# Editing a minibinder against Cohaesibacter acyl carrier protein

The target was acyl carrier protein from Cohaesibacter.

Target sequence: MTELNDISLEALIRWMKLHLATVLGEPVEQIATDACLSDFDLDSIDAVTMAFEMEERFGIPVNPETFMEGDLQIGQIAATISQG

Starting minibinder: RDEIIELLEELMSATSDPEARKIIKIALKVIKELREKIKAAEADDDDDDDEVAFLRRKRRRILRRLLEYLSRILSSSDNKEVKEIVKEIIELIT

Folding the sequences together gives this model.
Amino acid sequence: MTELNDISLEALIRWMKLHLATVLGEPVEQIATDACLSDFDLDSIDAVTMAFEMEERFGIPVNPETFMEGDLQIGQIAATISQG
Amino acid sequence: RDEIIELLEELMSATSDPEARKIIKIALKVIKELREKIKAAEADDDDDDDEVAFLRRKRRRILRRLLEYLSRILSSSDNKEVKEIVKEIIELIT
């Protein structure tokens, strides 16, 4: 069913950067694909919110824990989700 | 006294599925963090009405979504007690 939801690595990365830029009030250009989640100081509320927003955007279940592992990079998370 | 937290702790006690337990732990962590933010907003007269309403709405939305995710994990389970507690929490936040 994933082919019905534009779930490409590029789309996931772009969405994650835009979402983080909005949450942080920063330009999206300052958010690197190899940035670790710990660089953004997301609290549990923001991390869970991000997971649910991604689930809604792409129409897939997203584990609420997805954005809580601070050592993971944006690109690593996107790659994991794109492999499904 | 936070009835939501008490129900979530009861749910944790009733749930043996490892993935479900992770979600309940996340719900407890988020709800406790939101409780602290709501307490702080209530103590600050300058922002209390709008901030508290926003935080309470956010609490309800996050908890509903966590319970929906949890229900998907537990949909194949025959555990009636867990499902009843989830229903009770949903009624409380509705």

All structures and outcomes here come from computer modelling, so they are plausible predictions that no experiment has checked.

## Round 1: D50E

D50E scored level with the starting design, which remained the running best. Asp50, in the binder's third helix, had no lasting contact with the target, and neither did glutamate. The edit lengthened an acidic side chain where there was apparently nothing for it to reach.

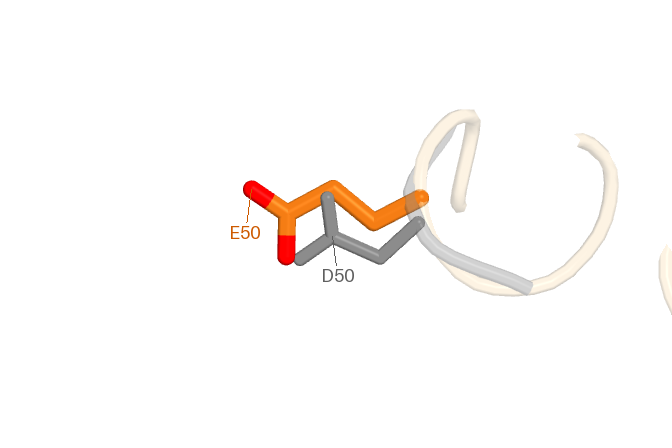
D50E, with no target residue near enough to draw; in the close-ups, the old side chain is gray, the new one orange and target residues blue. Dashes in these pictures mark polar contacts in a single prediction; the text follows the consensus of the predictions, so the two can differ.

## Round 2: E33Y

With E33Y, predicted affinity was far lower, and the edit was dropped. Glu33, in the binder's second helix, had rested against the target's Ser44 and Ile45 and hydrogen-bonded to both the side chain and backbone of Ser44. The tyrosine variant had no reliable binding arrangement. A bulky ring probably could not reproduce the hydrogen bonds of a compact carboxylate, even though it removed a negative charge from beside the target's Asp43.

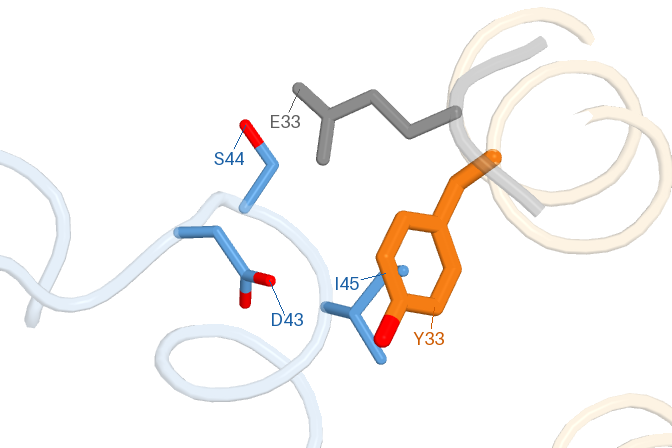
E33Y laid onto the earlier design's pose, with target residues Asp43, Ser44 and Ile45.

## Round 3: K22R, K29L, I62P and Y69F

Together, K22R, K29L, I62P and Y69F were computed to be strongly unfavorable, and none was kept. In the binder's second helix, Lys22 had grazed the target's Glu65 and Lys29 had leaned on Ser44. In the third, Ile62 had lightly touched the target's Ile45, Val48, Thr49 and Phe52, while Tyr69 lay against Asn63 and Pro64.

The variant could not be placed with confidence. Proline is a natural suspect because it interrupts a helix's backbone hydrogen bonding, but its effect was not isolated.

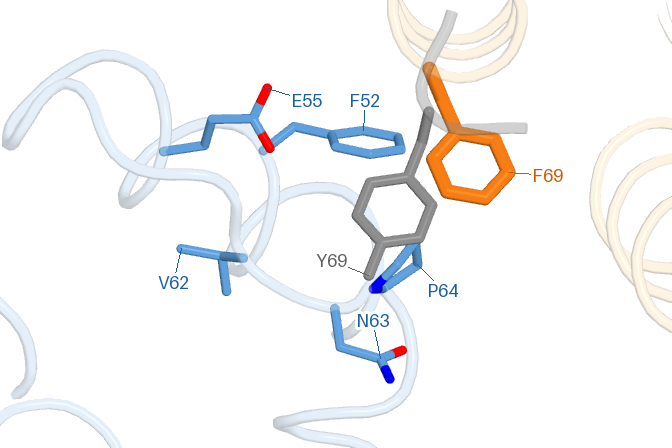
Y69F laid onto the earlier design's pose, with target residues Phe52, Glu55, Val62, Asn63 and Pro64.

## Round 4: R65E

R65E left predicted affinity essentially unchanged and was not adopted. Arg65, in the binder's third helix, had lain against the target's Phe52 and formed a salt bridge with Glu56. Glutamate gave up the bridge but still met the ring. The bridge therefore seemed to contribute little, as is common when water competes for charged groups.

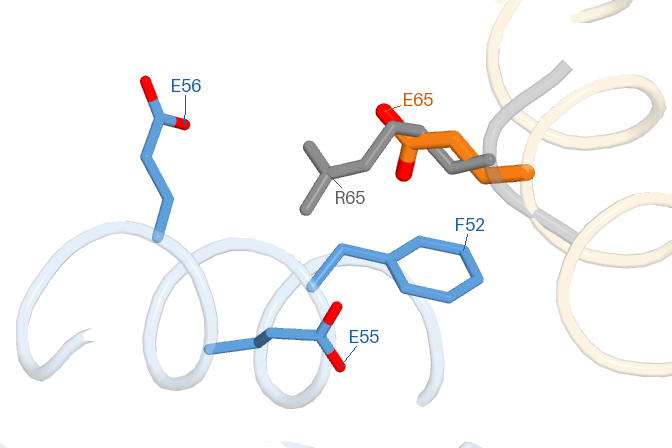
R65E beside target residues Phe52, Glu55 and Glu56.

## Round 5: Y69Q

Y69Q was computed to be neutral, so the starting design stayed in place. The binder's Tyr69 had covered Asn63 and Pro64 in a target loop, whereas the slimmer glutamine reached only Pro64. Meanwhile, the binder's Lys22 gained a salt bridge with the target's Glu65. That gain may have offset the loss, or the Pro64 contact may have been the part that mattered.

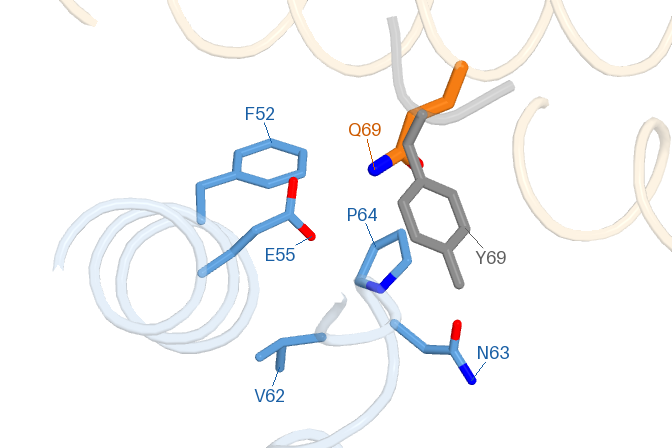
Y69Q with target residues Phe52, Glu55, Val62, Asn63 and Pro64.

## Round 6: K22H

K22H scored far below the running best and was discarded. The binder's Lys22 had only brushed the target's Glu65, yet with histidine there the model found no convincing complex. Histidine is shorter and mostly uncharged, so it may have lost a useful attraction to this acidic loop. So light a contact does not explain the size of the drop, though.

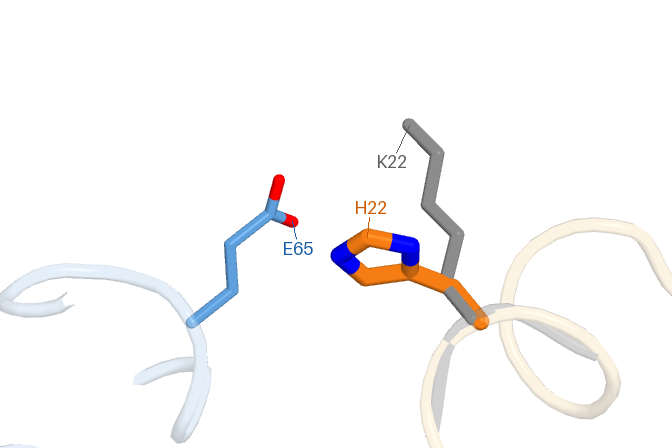
K22H near the target's Glu65.

## Round 7: L34F

Predicted affinity was higher with L34F, and this variant became the running best. Leu34, in the binder's second helix, had sat against the target's Ile45, and phenylalanine kept the same partner. Its broader face plausibly covered that hydrophobic side chain more fully. The neighbors shifted too: the binder's Glu33 settled against the target's Asp43, while Lys29 eased away from Ser44.

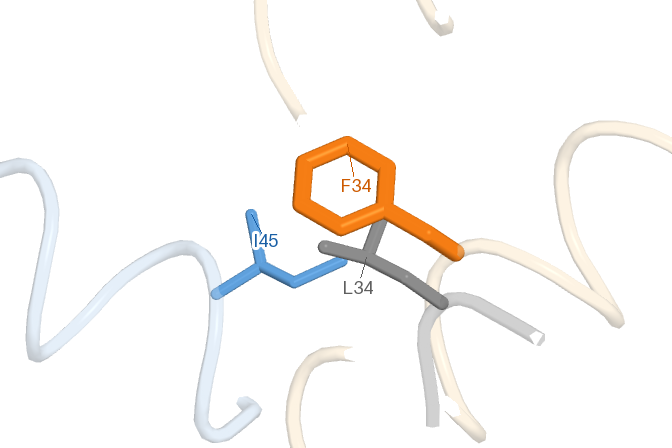
L34F against the target's Ile45.

## Round 8: P18E

P18E scored on a par with the running best and was not carried forward. Neither proline nor glutamate at this position in the binder's second helix kept up any contact with the target. Their very different charge and backbone flexibility evidently mattered little away from the interface.

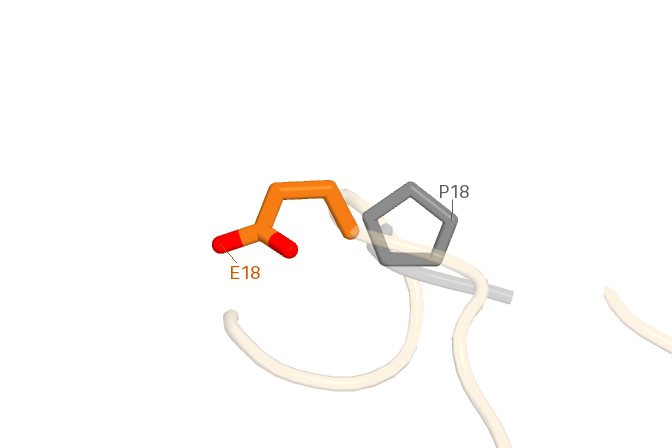
P18E, with no target residue close enough to draw.

## Round 9: E19Q, I26L, K58S and R65E

The combination of E19Q, I26L, K58S and R65E scored far below the running best and was set aside. In the binder's second helix, Glu19 had sat near the like-charged target residue Glu65, and Ile26 had pressed against Glu65 and Met68. In the third, Lys58 had skimmed the target's Ile45 and Thr49. Arg65 had lain on Phe52, hydrogen-bonded to its backbone and paired with Glu55 and Glu56.

No dependable complex emerged. R65E had been neutral alone, which points toward the other edits or the combination, although that test preceded L34F.

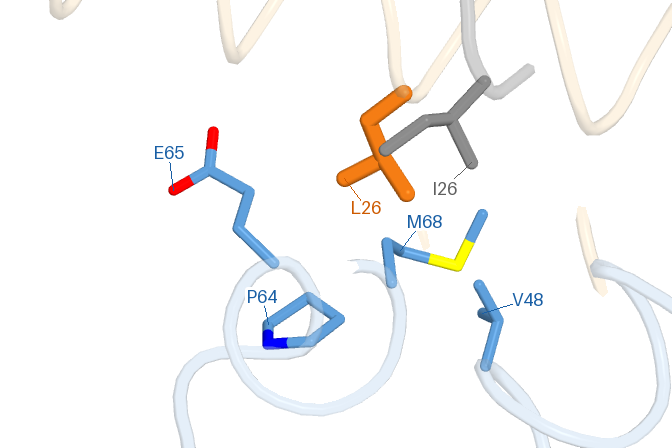
I26L with target residues Val48, Pro64, Glu65 and Met68.

## Round 10: R65Y

R65Y made no real difference to predicted affinity, so arginine stayed. Tyrosine gave up the binder's salt bridges to the target's Glu55 and Glu56 and its hydrogen bond to the Phe52 backbone. Instead, it nestled against Val48, Ala51, Phe52 and Pro64 and hydrogen-bonded to the backbone of Val62.

Nearby, the binder's Arg61 gained contact with Phe52 and Ile62 with Val48 and Thr49, while Leu66 lost Phe52. The exchange appeared to be even. Arginine, glutamate and tyrosine all touched Phe52, suggesting that this contact mattered more than the charge at position 65.

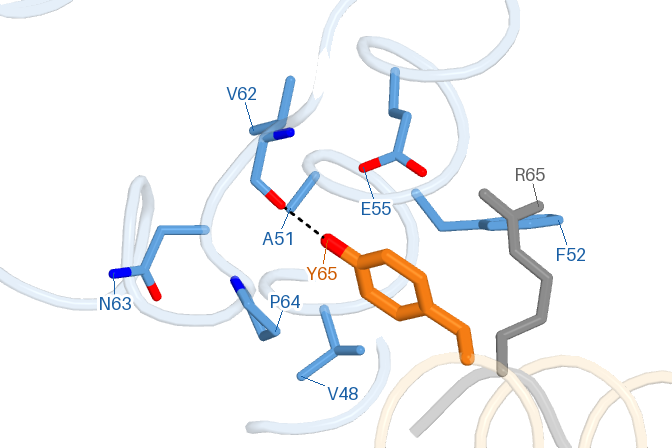
R65Y among target residues Val48, Ala51, Phe52, Glu55, Val62, Asn63 and Pro64.

## Round 11: E19L, I26L, V30I and L66H

Predicted affinity was much lower with E19L, I26L, V30I and L66H, and the set was dropped. The binder's Glu19 had been near the target's Glu65, Ile26 against Glu65 and Met68, and Val30 against Ser44. Leu66, in the third helix, had fitted against the target's Val48, Phe52 and Pro64.

The variant's placement was too uncertain to show new contacts. A polar histidine may have suited that greasy patch poorly. However, I26L also appeared in round 9, and neither edit was tested alone.

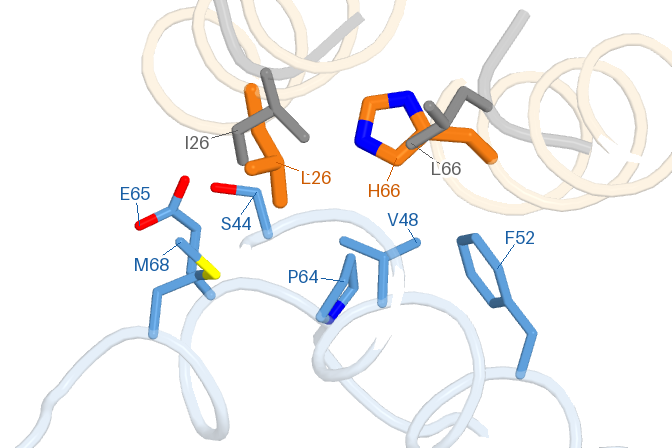
I26L and L66H with target residues Ser44, Val48, Phe52, Pro64, Glu65 and Met68.

## Round 12: E33Q

E33Q was computed to be unfavorable, and glutamate was retained. Glutamine removed the binder's like-charge pairing with the target's Asp43, hydrogen-bonded to it instead, and kept the bonds to the backbone of Ser44 and Ile45. But it lost both the packing against Ser44 and the bond to that side chain. The binder's Glu19 also no longer sat close to the target's Glu65.

Ser44 and Ile45 begin a target helix, where exposed backbone NH groups tend to welcome a negative charge. A carboxylate there was probably worth the repulsion from Asp43, which would fit the tyrosine result as well.

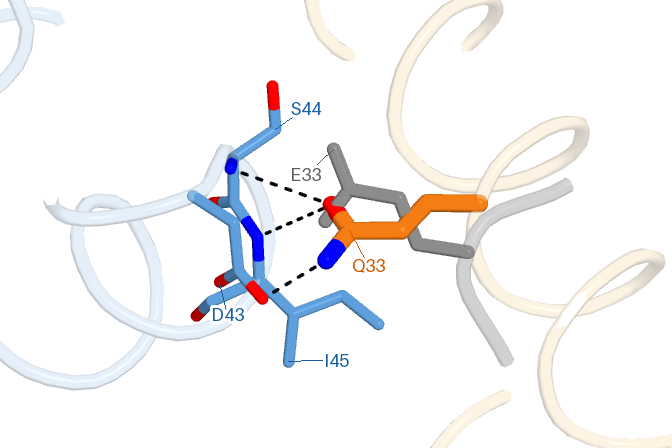
E33Q beside target residues Asp43, Ser44 and Ile45.

## Round 13: L11V, K29Q, A53R and R61Y

A variant carrying L11V, K29Q, A53R and R61Y scored above the running best and replaced it. Binder positions 11, in the first helix, and 53, in the third, stayed clear of the target before and after. Gln29 rested on the target's Ser44, which lysine had only grazed. Tyr61 lightly touched Phe52 and Glu56, where arginine had by then had no stable contact.

The binder's unedited Ile62 also settled onto the target's Val48, Thr49 and Phe52. A closer fit of both helices may explain the gain, but no single edit can be credited.

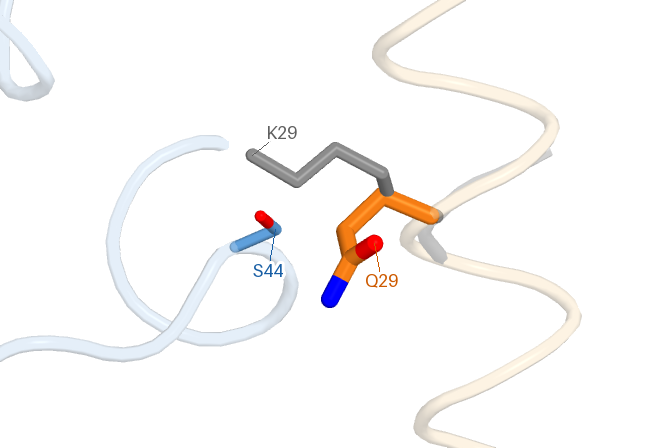
K29Q next to the target's Ser44.

## Round 14: I23R, K58N, I62H and R65M

Taken together, I23R, K58N, I62H and R65M were computed to be highly unfavorable and were not kept. The binder's Ile23 had lain against the target's Pro64, Lys58 against Thr49, and Ile62 against Val48, Thr49 and Phe52. Arg65 had touched Phe52 and formed a salt bridge with Glu55.

The model could not settle on a complex. Replacing hydrophobic isoleucines with charged or polar residues is a plausible cause, though the edits' separate effects are unknown.

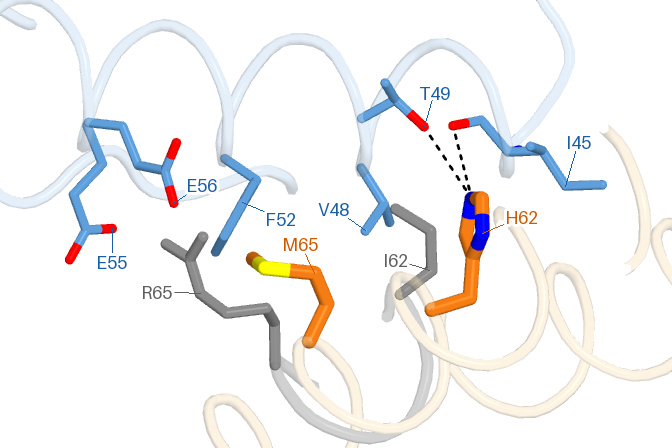
I62H and R65M with target residues Ile45, Val48, Thr49, Phe52, Glu55 and Glu56.

## Round 15: I62L

I62L lowered predicted affinity, so isoleucine stayed. In this third-helix position of the binder, leucine still touched the target's Thr49 but traded Val48 and Phe52 for Ile45.

The change spread across the interface. The binder's Ile23 lost the target's Pro64, Ile26 moved from Met68 to Pro64, Val30 moved from Ser44 to Val48, and Lys58 gained Ile45. Leucine and isoleucine are the same size but branch differently, so shape was the likely reason for the poorer fit.

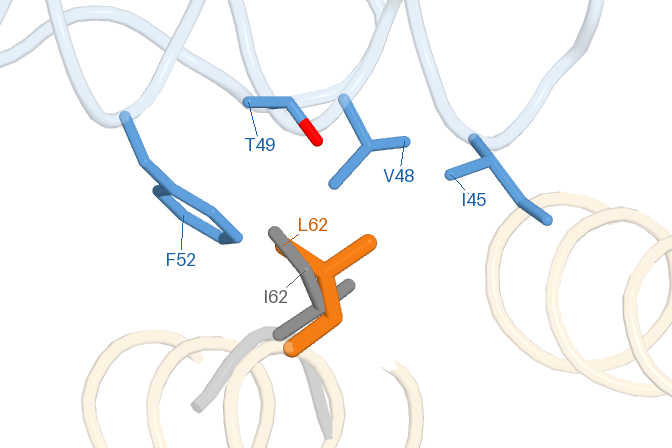
I62L with target residues Ile45, Val48, Thr49 and Phe52.

## Round 16: K58L

K58L scored far below the running best and was discarded. The binder's Lys58 had lain along the target's Thr49, and the leucine variant gave no trustworthy binding arrangement. Lysine's flexible chain and positive charge may suit this acidic target. Serine and asparagine here had also appeared in much lower-scoring variants, though alongside other edits. The Thr49 contact alone does not account for so large a loss.

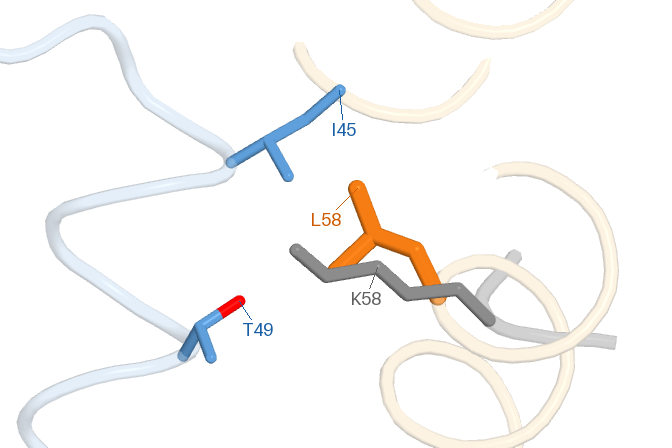
K58L laid onto the earlier design's pose, with target residues Ile45 and Thr49.

## The overall best design

The best design came from round 13 and carried L11V, K29Q, L34F, A53R and R61Y. It scored far above the starting design, and its interface was predicted with confidence.

Final sequence: RDEIIELLEEVMSATSDPEARKIIKIALQVIKEFREKIKAAEADDDDDDDEVRFLRRKRRYILRRLLEYLSRILSSSDNKEVKEIVKEIIELIT

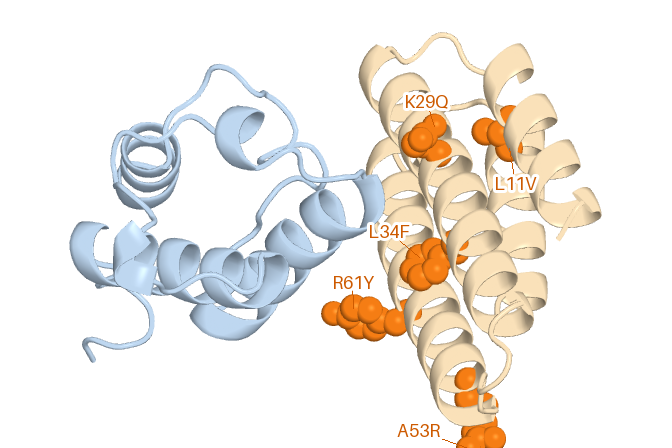
The whole final complex, with the target pale blue, the binder pale orange and side chains that differ from the start as orange spheres.

## What this target wants from a binder

The predictions favor closely fitted hydrophobic side chains on the binder's second and third helices. Phenylalanine was preferred to leucine at position 34, against the target's Ile45, which Val30 also touched. Isoleucine was preferred to leucine at 62, against Val48, Thr49 and Phe52. The binder's Ile23, Ile26 and Leu66 extended this surface across the target's Phe52, Pro64 and Met68, although they were only ever changed in groups.

Among polar residues, the predictions favor glutamate at binder position 33, hydrogen-bonded to the target's Ser44 and Ile45 despite the neighboring Asp43. They also favor keeping lysine at 22 and 58, for less clear reasons. In the best design, the binder's Lys37 paired with Asp43 and Gln29 rested on Ser44, but neither contribution was isolated.

There was more freedom at binder position 65, where glutamate or tyrosine could also meet the target's Phe52, and at 69, where glutamine could meet Pro64. Positions 18 and 50, away from the target, tolerated the edits tried. The predictions argue against tyrosine or glutamine at 33, histidine at 22, and leucine at 58 or 62. More tentatively, they discourage putting proline or polar side chains into the hydrophobic center of the interface.